# Design review: an antibody Fv against a Neisseriaceae DNA repair protein

The target is a DNA repair protein from Neisseriaceae: MNDLLSYKGYEGTVQYSKEDDCLHGRVLHIRSVLGYGGETLAEVKAMFEQAVDEYLVMCAEEGISPEKPYKGSLNVRLGAELHRQAAAMAARQHTSLNDLIVQAVERQVRETLPA

Starting Fv (heavy chain H:, light chain L:, each numbered sequentially; target residues take no prefix): VH: QVQLVQSGAEVKKPGSSVKVSCKASGGDVNRLIIGWVRQAPGQGLEWVGSVSFRNGKTNYARKFQGRVTITADKSSNIAYMELTSLRFEDTAVYYCARIENPHINLSILLGRPRFDVWGQGTTVTVSS VL: QSALTQPPSASGSPGQSVTISCTGTYNDVDLINLVSWYQQHAGKVPKLMIFEATKRPSGVPDRFSGSKSGNTASLTVSGLQAEDEADYYCSSLITWKKVWVFGGGTKLTVL

Folding the sequences together gives this model.
Amino acid sequence: MNDLLSYKGYEGTVQYSKEDDCLHGRVLHIRSVLGYGGETLAEVKAMFEQAVDEYLVMCAEEGISPEKPYKGSLNVRLGAELHRQAAAMAARQHTSLNDLIVQAVERQVRETLPA
Amino acid sequence: QVQLVQSGAEVKKPGSSVKVSCKASGGDVNRLIIGWVRQAPGQGLEWVGSVSFRNGKTNYARKFQGRVTITADKSSNIAYMELTSLRFEDTAVYYCARIENPHINLSILLGRPRFDVWGQGTTVTVSS
Amino acid sequence: QSALTQPPSASGSPGQSVTISCTGTYNDVDLINLVSWYQQHAGKVPKLMIFEATKRPSGVPDRFSGSKSGNTASLTVSGLQAEDEADYYCSSLITWKKVWVFGGGTKLTVL
């Protein structure tokens, strides 16, 4: 079961811990590490929502903009060889490296999305 | 920066209590999170608990739940760790340390969570 | 039952490299990703050497490095010097339990 919890635009995982005989998870796609746990699915969902709410409250109190899981901007590490190859290809196509990467990711995502 | 100075050594009898202080100087007290770590003679480091100066929220290791109280006094910049019902195995050096993290909750990590500044340690000896 | 396991000892000769492992007993990727390493000389307070598994604080020599693979974080000390003889602890945060855990420590001897 790989369905995700969802609350206020954030998604989170649910996993079983054999070691503690409990359920736990983390919020996805942000750099901040928000973990939660519980004995039942209902408790885990409540703890996930509480973790998100506490995060948002803390951000407001600190004057920090909350991270959004899907900002459309990320850092990637290509390695030197792939970076060189991609830059050369972008130059030959008269496009930016960023646009090349976006187009490549779009193709990959579109080809693997379920119908 | 931040410097942490702890209270002096204590000798206590089994069943009694000890309260160790940790005074912080320098830095922004509203962002301060103080953790307590102990080390029994010849043993490793062991987490006790923490307190946030911002809102007083605490987290305790399960082993100490019910016996430990950790508090923070913003007006004096002092954190306290009180351990009750002392046992012989509570004999240890008790360290306070800053957890570098700008938020009020250890489960939300915005910074680089680490013990970057340590107090000098307070020896607590439990003997009859 | 610590969530982090270290070998009790390690040794090397001056100029060599030594690696100390820290293996998680929890099936949790954050346990390893949040590992910090601390050096403690006899009678001294611990000193932060590595955080977030691989990052080195300012003032720590670059011959100290951290790595991770699978469920194991590692501290590597290269160009071993006599002053590196100390106890080394890994530590991490179990975020859903809101607890820090420490490994049992590794005594590093410089031969």

Every structure and binding outcome here comes from computation rather than experiment.

## Round 1: L:Y26F, L:D30G, L:W96F

The predicted outcome for L:Y26F, L:D30G and L:W96F, compared with the starting design, is a large loss. Beforehand, L:Asp30 in CDR-L1 forms a salt bridge with Arg26 and rests against Val33, while L:Tyr26 grazes Glu19. In CDR-L3, L:Trp96 covers the strand residues His24, Gly35 and Tyr36.

The variant cannot be placed reliably on the target. Losing the carboxylate and shrinking the ring are both plausible causes. The start remains the working design.

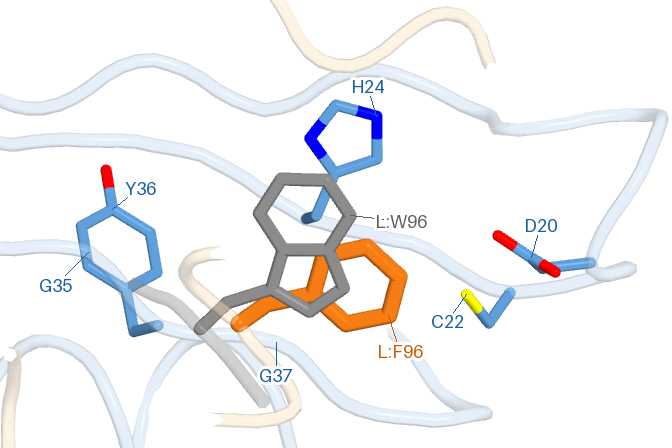
L:W96F near His24, Gly35 and Tyr36, with the old side chain gray, the new one orange and target residues blue. Throughout, dashed lines are the polar contacts of just the one model drawn; the text follows the consensus of the predictions, so the two can differ.

## Round 2: H:I99E, H:N105Q

H:I99E with H:N105Q leaves predicted affinity flat. Both sit in CDR-H3, where position 99 makes no lasting target contact in either form. H:Asn105 hydrogen-bonds to Glu54, whereas the longer glutamine only brushes Ser32. The binder shifts and H:Leu110 leaves Tyr55, apparently at little net cost. The pair is not adopted.

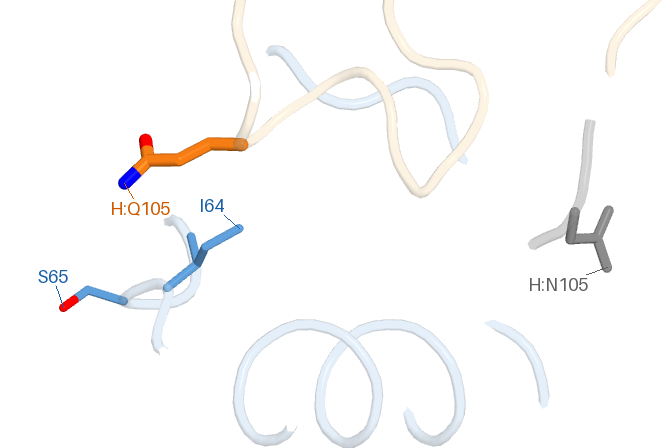
H:N105Q with Ile64 and Ser65, the old binder overlaid on the new pose.

## Round 3: H:H103Y, H:L109M

The H:H103Y, H:L109M variant is predicted to bind about as well as the working design. H:His103 gives up its contact with Met58, and H:Leu109 its packing and backbone hydrogen bond with Val33. Neither replacement settles on the target. As the binder moves, H:Leu110 loses Tyr55, but a new salt bridge from H:Lys57 to Glu54 may compensate. The working design stays.

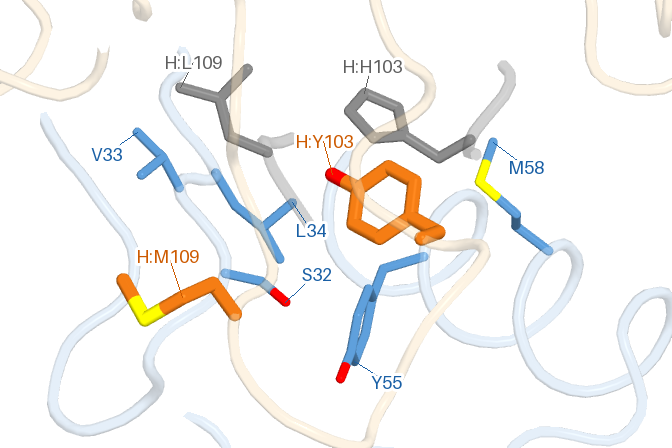
H:H103Y and H:L109M with Val33, Tyr55 and Met58, the old binder overlaid on the new pose.

## Round 4: H:H103F, H:N105Y

Modelled affinity decreases following H:H103F and H:N105Y. Position 103 moves from Met58 to Ile64, and H:Tyr105 lies against Met58 where asparagine had bonded to Glu54. The new aromatic contacts seem not to repay the lost polar one, although round 2 loses that bond without penalty. Neither substitution is kept.

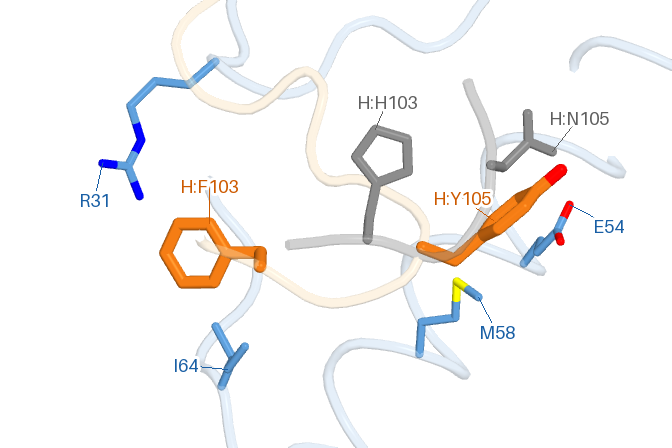
H:H103F and H:N105Y with Glu54, Met58 and Ile64, the old binder overlaid on the new pose.

## Round 5: H:I99E, H:N105Q, H:I108P

Against the working design, the computed outcome for H:I99E, H:N105Q and H:I108P is a wash. H:Ile108 nestles against Leu34, Glu54 and Tyr55, while proline finds no stable partner. Position 105 again trades Glu54 for a faint touch on Ser32, and position 99 stays out of contact. In the shifted pose H:Leu106 meets Glu62, perhaps offsetting the losses. Nothing carries forward.

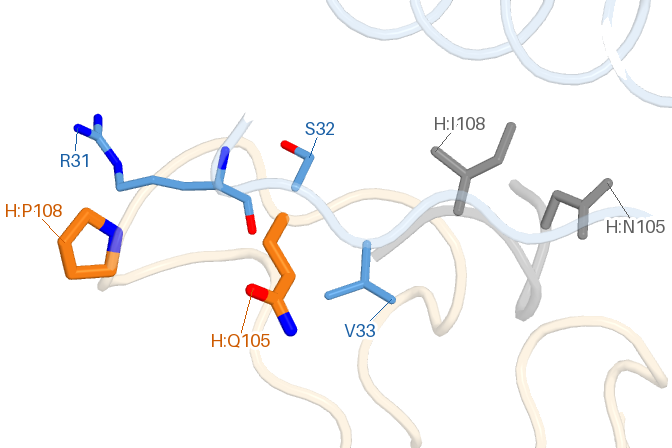
H:I108P and H:N105Q with Arg31, Ser32 and Val33, the old binder overlaid on the new pose.

## Round 6: H:L110W, L:N27K

H:L110W with L:N27K sends predicted affinity down. H:Leu110 sits on the helix at Tyr55 and Met58, and tryptophan extends that footprint to Leu34 and Glu54. Neither L:Asn27 nor its replacement engages the target. The contacts do not explain the loss, but they show that a wider footprint is no guarantee of improvement. Both are dropped.

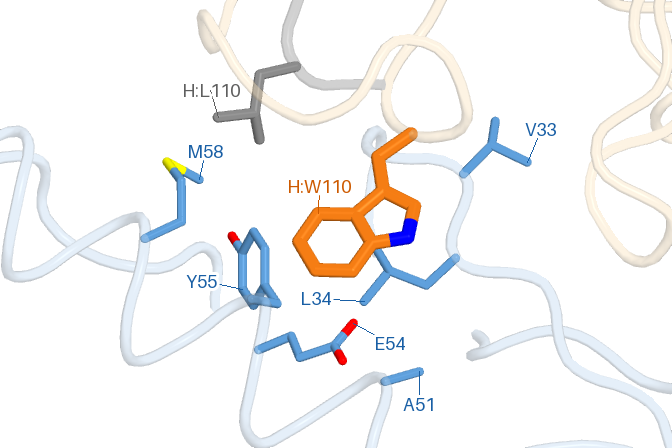
H:L110W with Leu34, Glu54, Tyr55 and Met58, the old binder overlaid on the new pose.

## Round 7: H:R114P, L:T95V

The H:R114P, L:T95V variant is expected to bind better. L:Val95 rests on Val33 as threonine did, with a methyl replacing the hydroxyl. Position 114 in CDR-H3 has no persistent target contact before or after. The binder repositions, and H:Leu110 parts from Tyr55.

Proline may restrict the loop usefully, or valine may suit its nonpolar neighbor, but the two effects cannot be separated here. This becomes the working design.

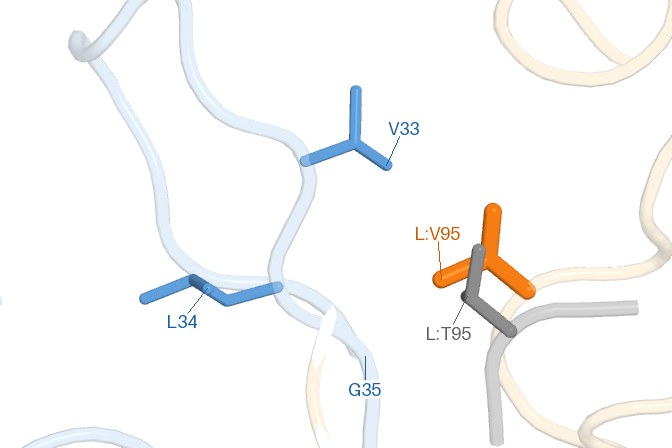
L:T95V beside Val33, Leu34 and Gly35.

## Round 8: L:V95L, L:W96K

Predicted affinity decreases sharply following L:V95L and L:W96K. In the working design, L:Val95 touches Val33, and L:Trp96 spreads across Ser17, Asp20, Cys22, His24 and Tyr36. No dependable pose emerges for the variant. A flexible, charged lysine is probably a poor substitute for the flat indole, and leucine may add crowding. Both are discarded.

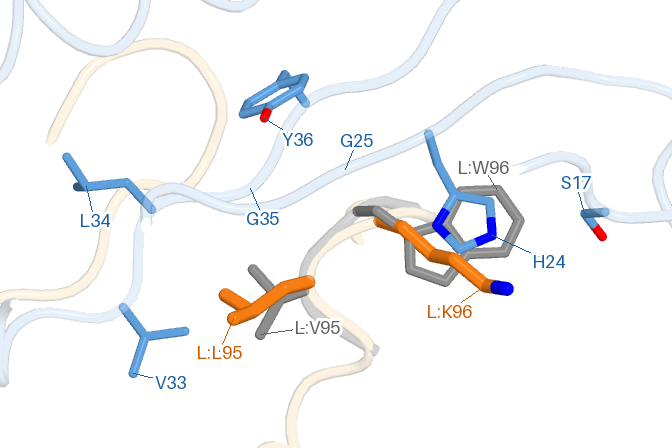
L:W96K and L:V95L with His24, Val33 and Tyr36, the variant overlaid on the earlier design's pose.

## Round 9: H:I108P, L:L93A, L:V95T

The predicted result of H:I108P, L:L93A and L:V95T is a gain over the working design. H:Ile108 by now only skims Ser32 and Val33, so it has less to lose than in round 5. Proline fits against Arg31 and Ser32, and H:Leu109 gains Ile64 and Glu67.

In CDR-L3, position 93 stays off the target, and the restored L:Thr95 keeps Val33. The new CDR-H3 packing is a plausible explanation, though no substitution is isolated. All three carry forward.

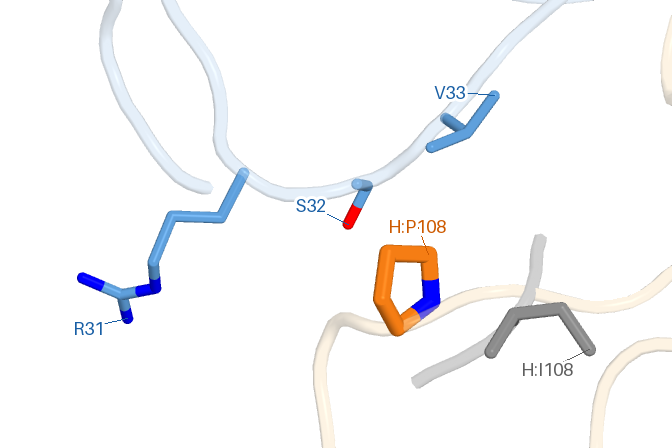
H:I108P with Arg31, Ser32 and Val33, the old binder overlaid on the new pose.

## Round 10: H:R31G, H:L110S

With H:R31G and H:L110S, computed affinity goes down. Glycine removes the CDR-H1 salt bridge to Glu62, and serine loses leucine's marginal contact with Ile64. H:Leu109 also leaves Ile64 and Glu67, and L:Trp96 loses a hydrogen bond to His24. A new salt bridge between H:Lys57 and Glu54 appears insufficient to compensate. The working design is unchanged.

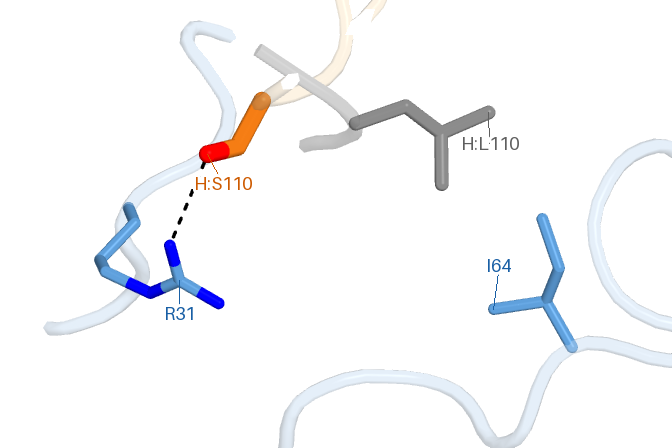
H:L110S near the target's Arg31 and Ile64.

## Round 11: H:I99E, H:N105Q

The H:I99E, H:N105Q variant is predicted to bind better than the working design, and replaces it. H:Asn105 has no regular partner at this stage, but H:Gln105 makes a main-chain hydrogen bond with Val33. H:His103 leaves Met58 and pairs its backbone with Gly35, H:Ile104 gains Leu34, and H:Arg54 leans on Glu61. Position 99 remains out of contact, while L:Thr95 releases Val33 and L:Trp96 releases Ser17.

Because the new hydrogen bonds use backbone atoms, the substitutions probably help CDR-H3 align with the target strand. The same pair is neutral in rounds 2 and 5, so its value seems to depend on the surrounding sequence.

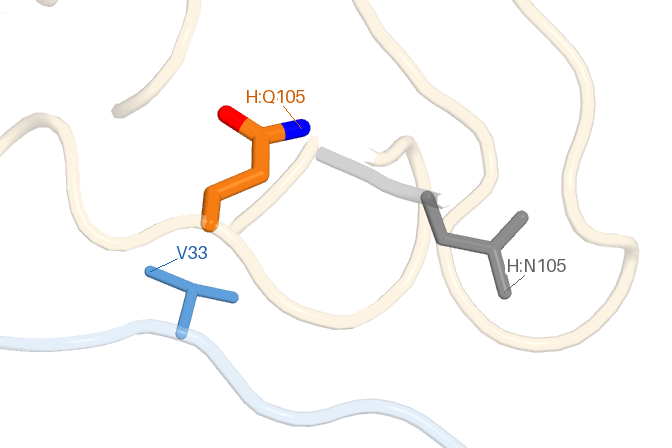
H:N105Q beside Val33, the old binder overlaid on the new pose.

## Round 12: H:I104E, L:D30Q

Modelled affinity falls steeply following H:I104E and L:D30Q. H:Ile104 lies between strand and helix, against Leu34, Ala51, Glu54, Tyr55 and Met58. Glutamate holds none of these, plausibly because a largely nonpolar patch bordered by Glu54 disfavors negative charge. The CDR-H3 backbone bonds to Gly35, Val33 and Arg31 also disappear. L:Gln30 still touches Arg26 and Val33 but lacks the salt bridge. Neither is kept.

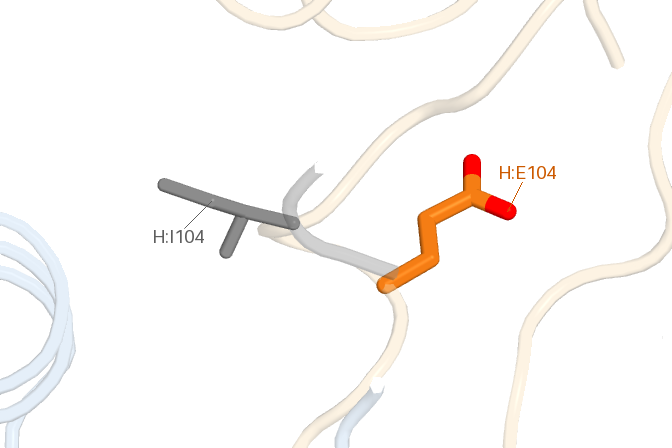
H:I104E, the old binder overlaid on the new pose, with no target residue close enough to draw.

## Round 13: H:R54N, H:L109M, L:D30N

The computed outcome for H:R54N, H:L109M and L:D30N, relative to the working design, is a loss. In CDR-H2, H:Asn54 offers Glu61 a hydrogen bond in place of arginine's salt bridge and packing. H:Met109 fails to retain leucine's hold on Ile64 and Glu67, and L:Asn30 keeps Val33 but loses Arg26. Lost charge pairing and lost packing may both contribute. The variant is set aside.

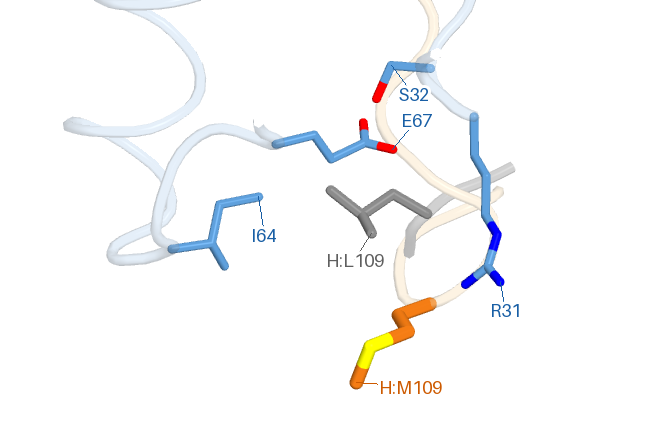
H:L109M with Arg31, Ser32, Ile64 and Glu67.

## Round 14: H:L110Y, L:K97E

H:L110Y with L:K97E moves predicted affinity down. H:Leu110 contacts Glu62 and Ile64, whereas tyrosine keeps only Ile64. L:Glu97 turns a salt bridge with Asp20 into a close, probably repulsive pairing of acids.

H:Gln105 gains packing with Val33 and H:Ser107 a backbone bond to Ser32, but H:Pro108 loses its bond to Arg31 and H:Leu109 leaves Ile64 and Glu67. The working design stands.

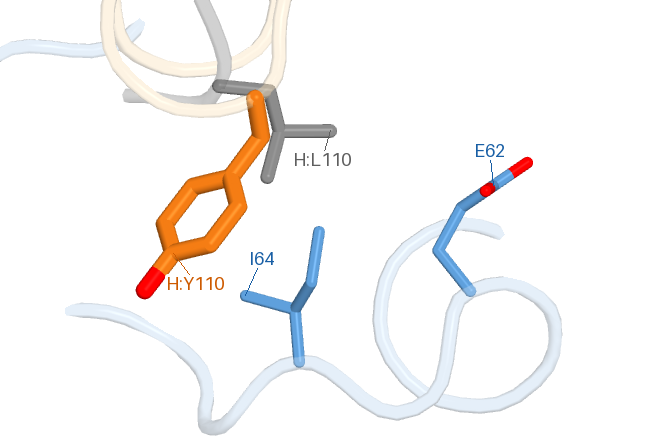
H:L110Y beside Glu62 and Ile64.

## Round 15: L:Y26F, L:W96I

The L:Y26F, L:W96I variant is expected to bind far worse. L:Trp96 spans His24 and Tyr36, while isoleucine reaches only His24. Position 26 exchanges a glancing contact with Glu19 for packing against Asp20. As in rounds 1 and 8, loss of the broad indole is a likely cause, although it is never replaced alone. Both are rejected.

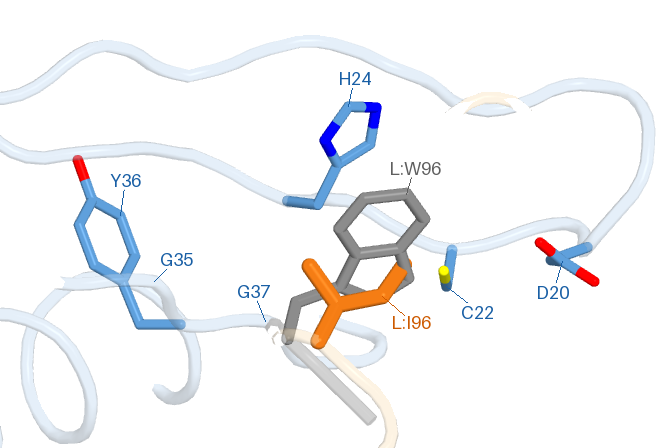
L:W96I with Asp20, His24 and Tyr36.

## Round 16: H:I104L, H:L106N, H:P108I

Predicted affinity decreases greatly following H:I104L, H:L106N and H:P108I. Despite similar hydrophobicity, H:Leu104 holds none of isoleucine's contacts between strand and helix. H:Leu106 lies on Tyr55 and Met58, whereas the polar asparagine only skirts Val33 to Gly35, Ala51 and Glu54.

Position 108 switches its backbone bond from Arg31 to Val33, suggesting that the loop slips along the strand. H:Leu109 loses Glu67, and H:Leu110 loses Glu62 and Ile64. New contacts from L:Thr95 to Val33 and L:Trp96 to Gly35 do not rescue the variant, which is dropped.

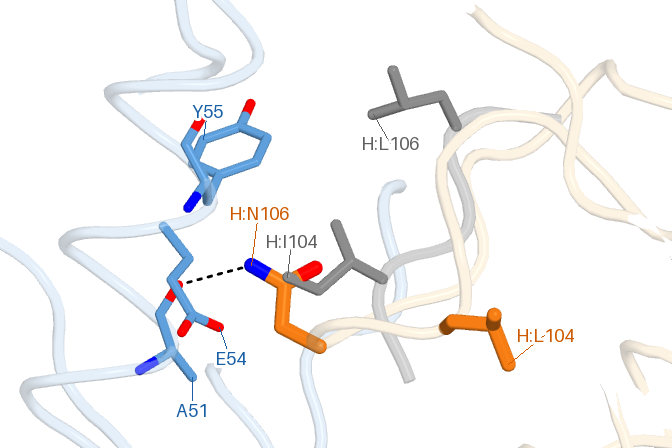
H:I104L and H:L106N with Ala51, Glu54 and Tyr55, the old binder overlaid on the new pose.

## The resulting design

The best design overall comes from round 11 and is predicted to bind far better than the start, with a confidently modelled interface. It carries H:I99E, H:N105Q, H:I108P, H:R114P and L:L93A.

Its sequence is: VH: QVQLVQSGAEVKKPGSSVKVSCKASGGDVNRLIIGWVRQAPGQGLEWVGSVSFRNGKTNYARKFQGRVTITADKSSNIAYMELTSLRFEDTAVYYCAREENPHIQLSPLLGRPPFDVWGQGTTVTVSS VL: QSALTQPPSASGSPGQSVTISCTGTYNDVDLINLVSWYQQHAGKVPKLMIFEATKRPSGVPDRFSGSKSGNTASLTVSGLQAEDEADYYCSSAITWKKVWVFGGGTKLTVL

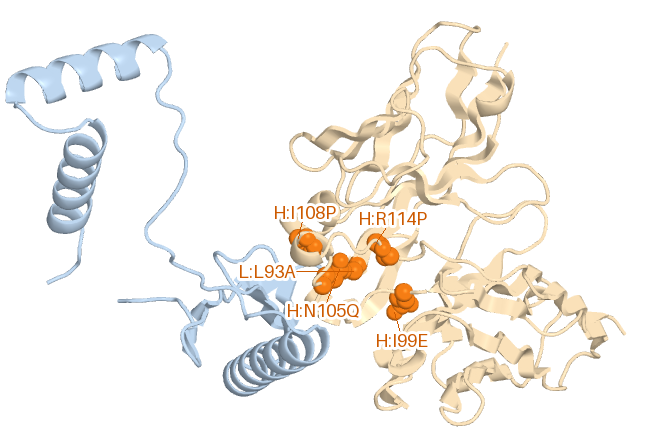
The final complex, with the target pale blue, the binder pale orange and side chains that differ from the start as orange spheres.

## What this target wants from a binder

The predictions favor a CDR-H3 that runs along the target strand, with backbone bonds from H:His103 to Gly35, H:Gln105 to Val33 and H:Pro108 to Arg31. Aliphatic side chains complete the fit: H:Ile104 between Leu34 and the helix, H:Leu106 on Tyr55 and Met58, and H:Leu109 and H:Leu110 around Ile64. On the light chain, they favor the large aromatic L:Trp96 over His24 and Tyr36.

Complementary charges surround this core. H:Lys57 pairs with Glu54, H:Arg54 with Glu61, and H:Arg31 and H:Arg112 with Glu62. L:Asp30 pairs with Arg26, and L:Lys97 with Asp20. L:Lys55 near the target's Arg31 remains an untested like-charge pairing.

Residues outside the contact surface also appear to matter, since only H:R114P and L:L93A separate the neutral round 5 variant from the final design.

All substitutions come in groups, so individual assignments remain inferences. With that limit, the predictions argue against replacing L:Trp96, putting charged or polar residues at H:Ile104 or H:Leu106, swapping H:Leu110 for an aromatic or serine, and neutralizing or reversing the paired charges.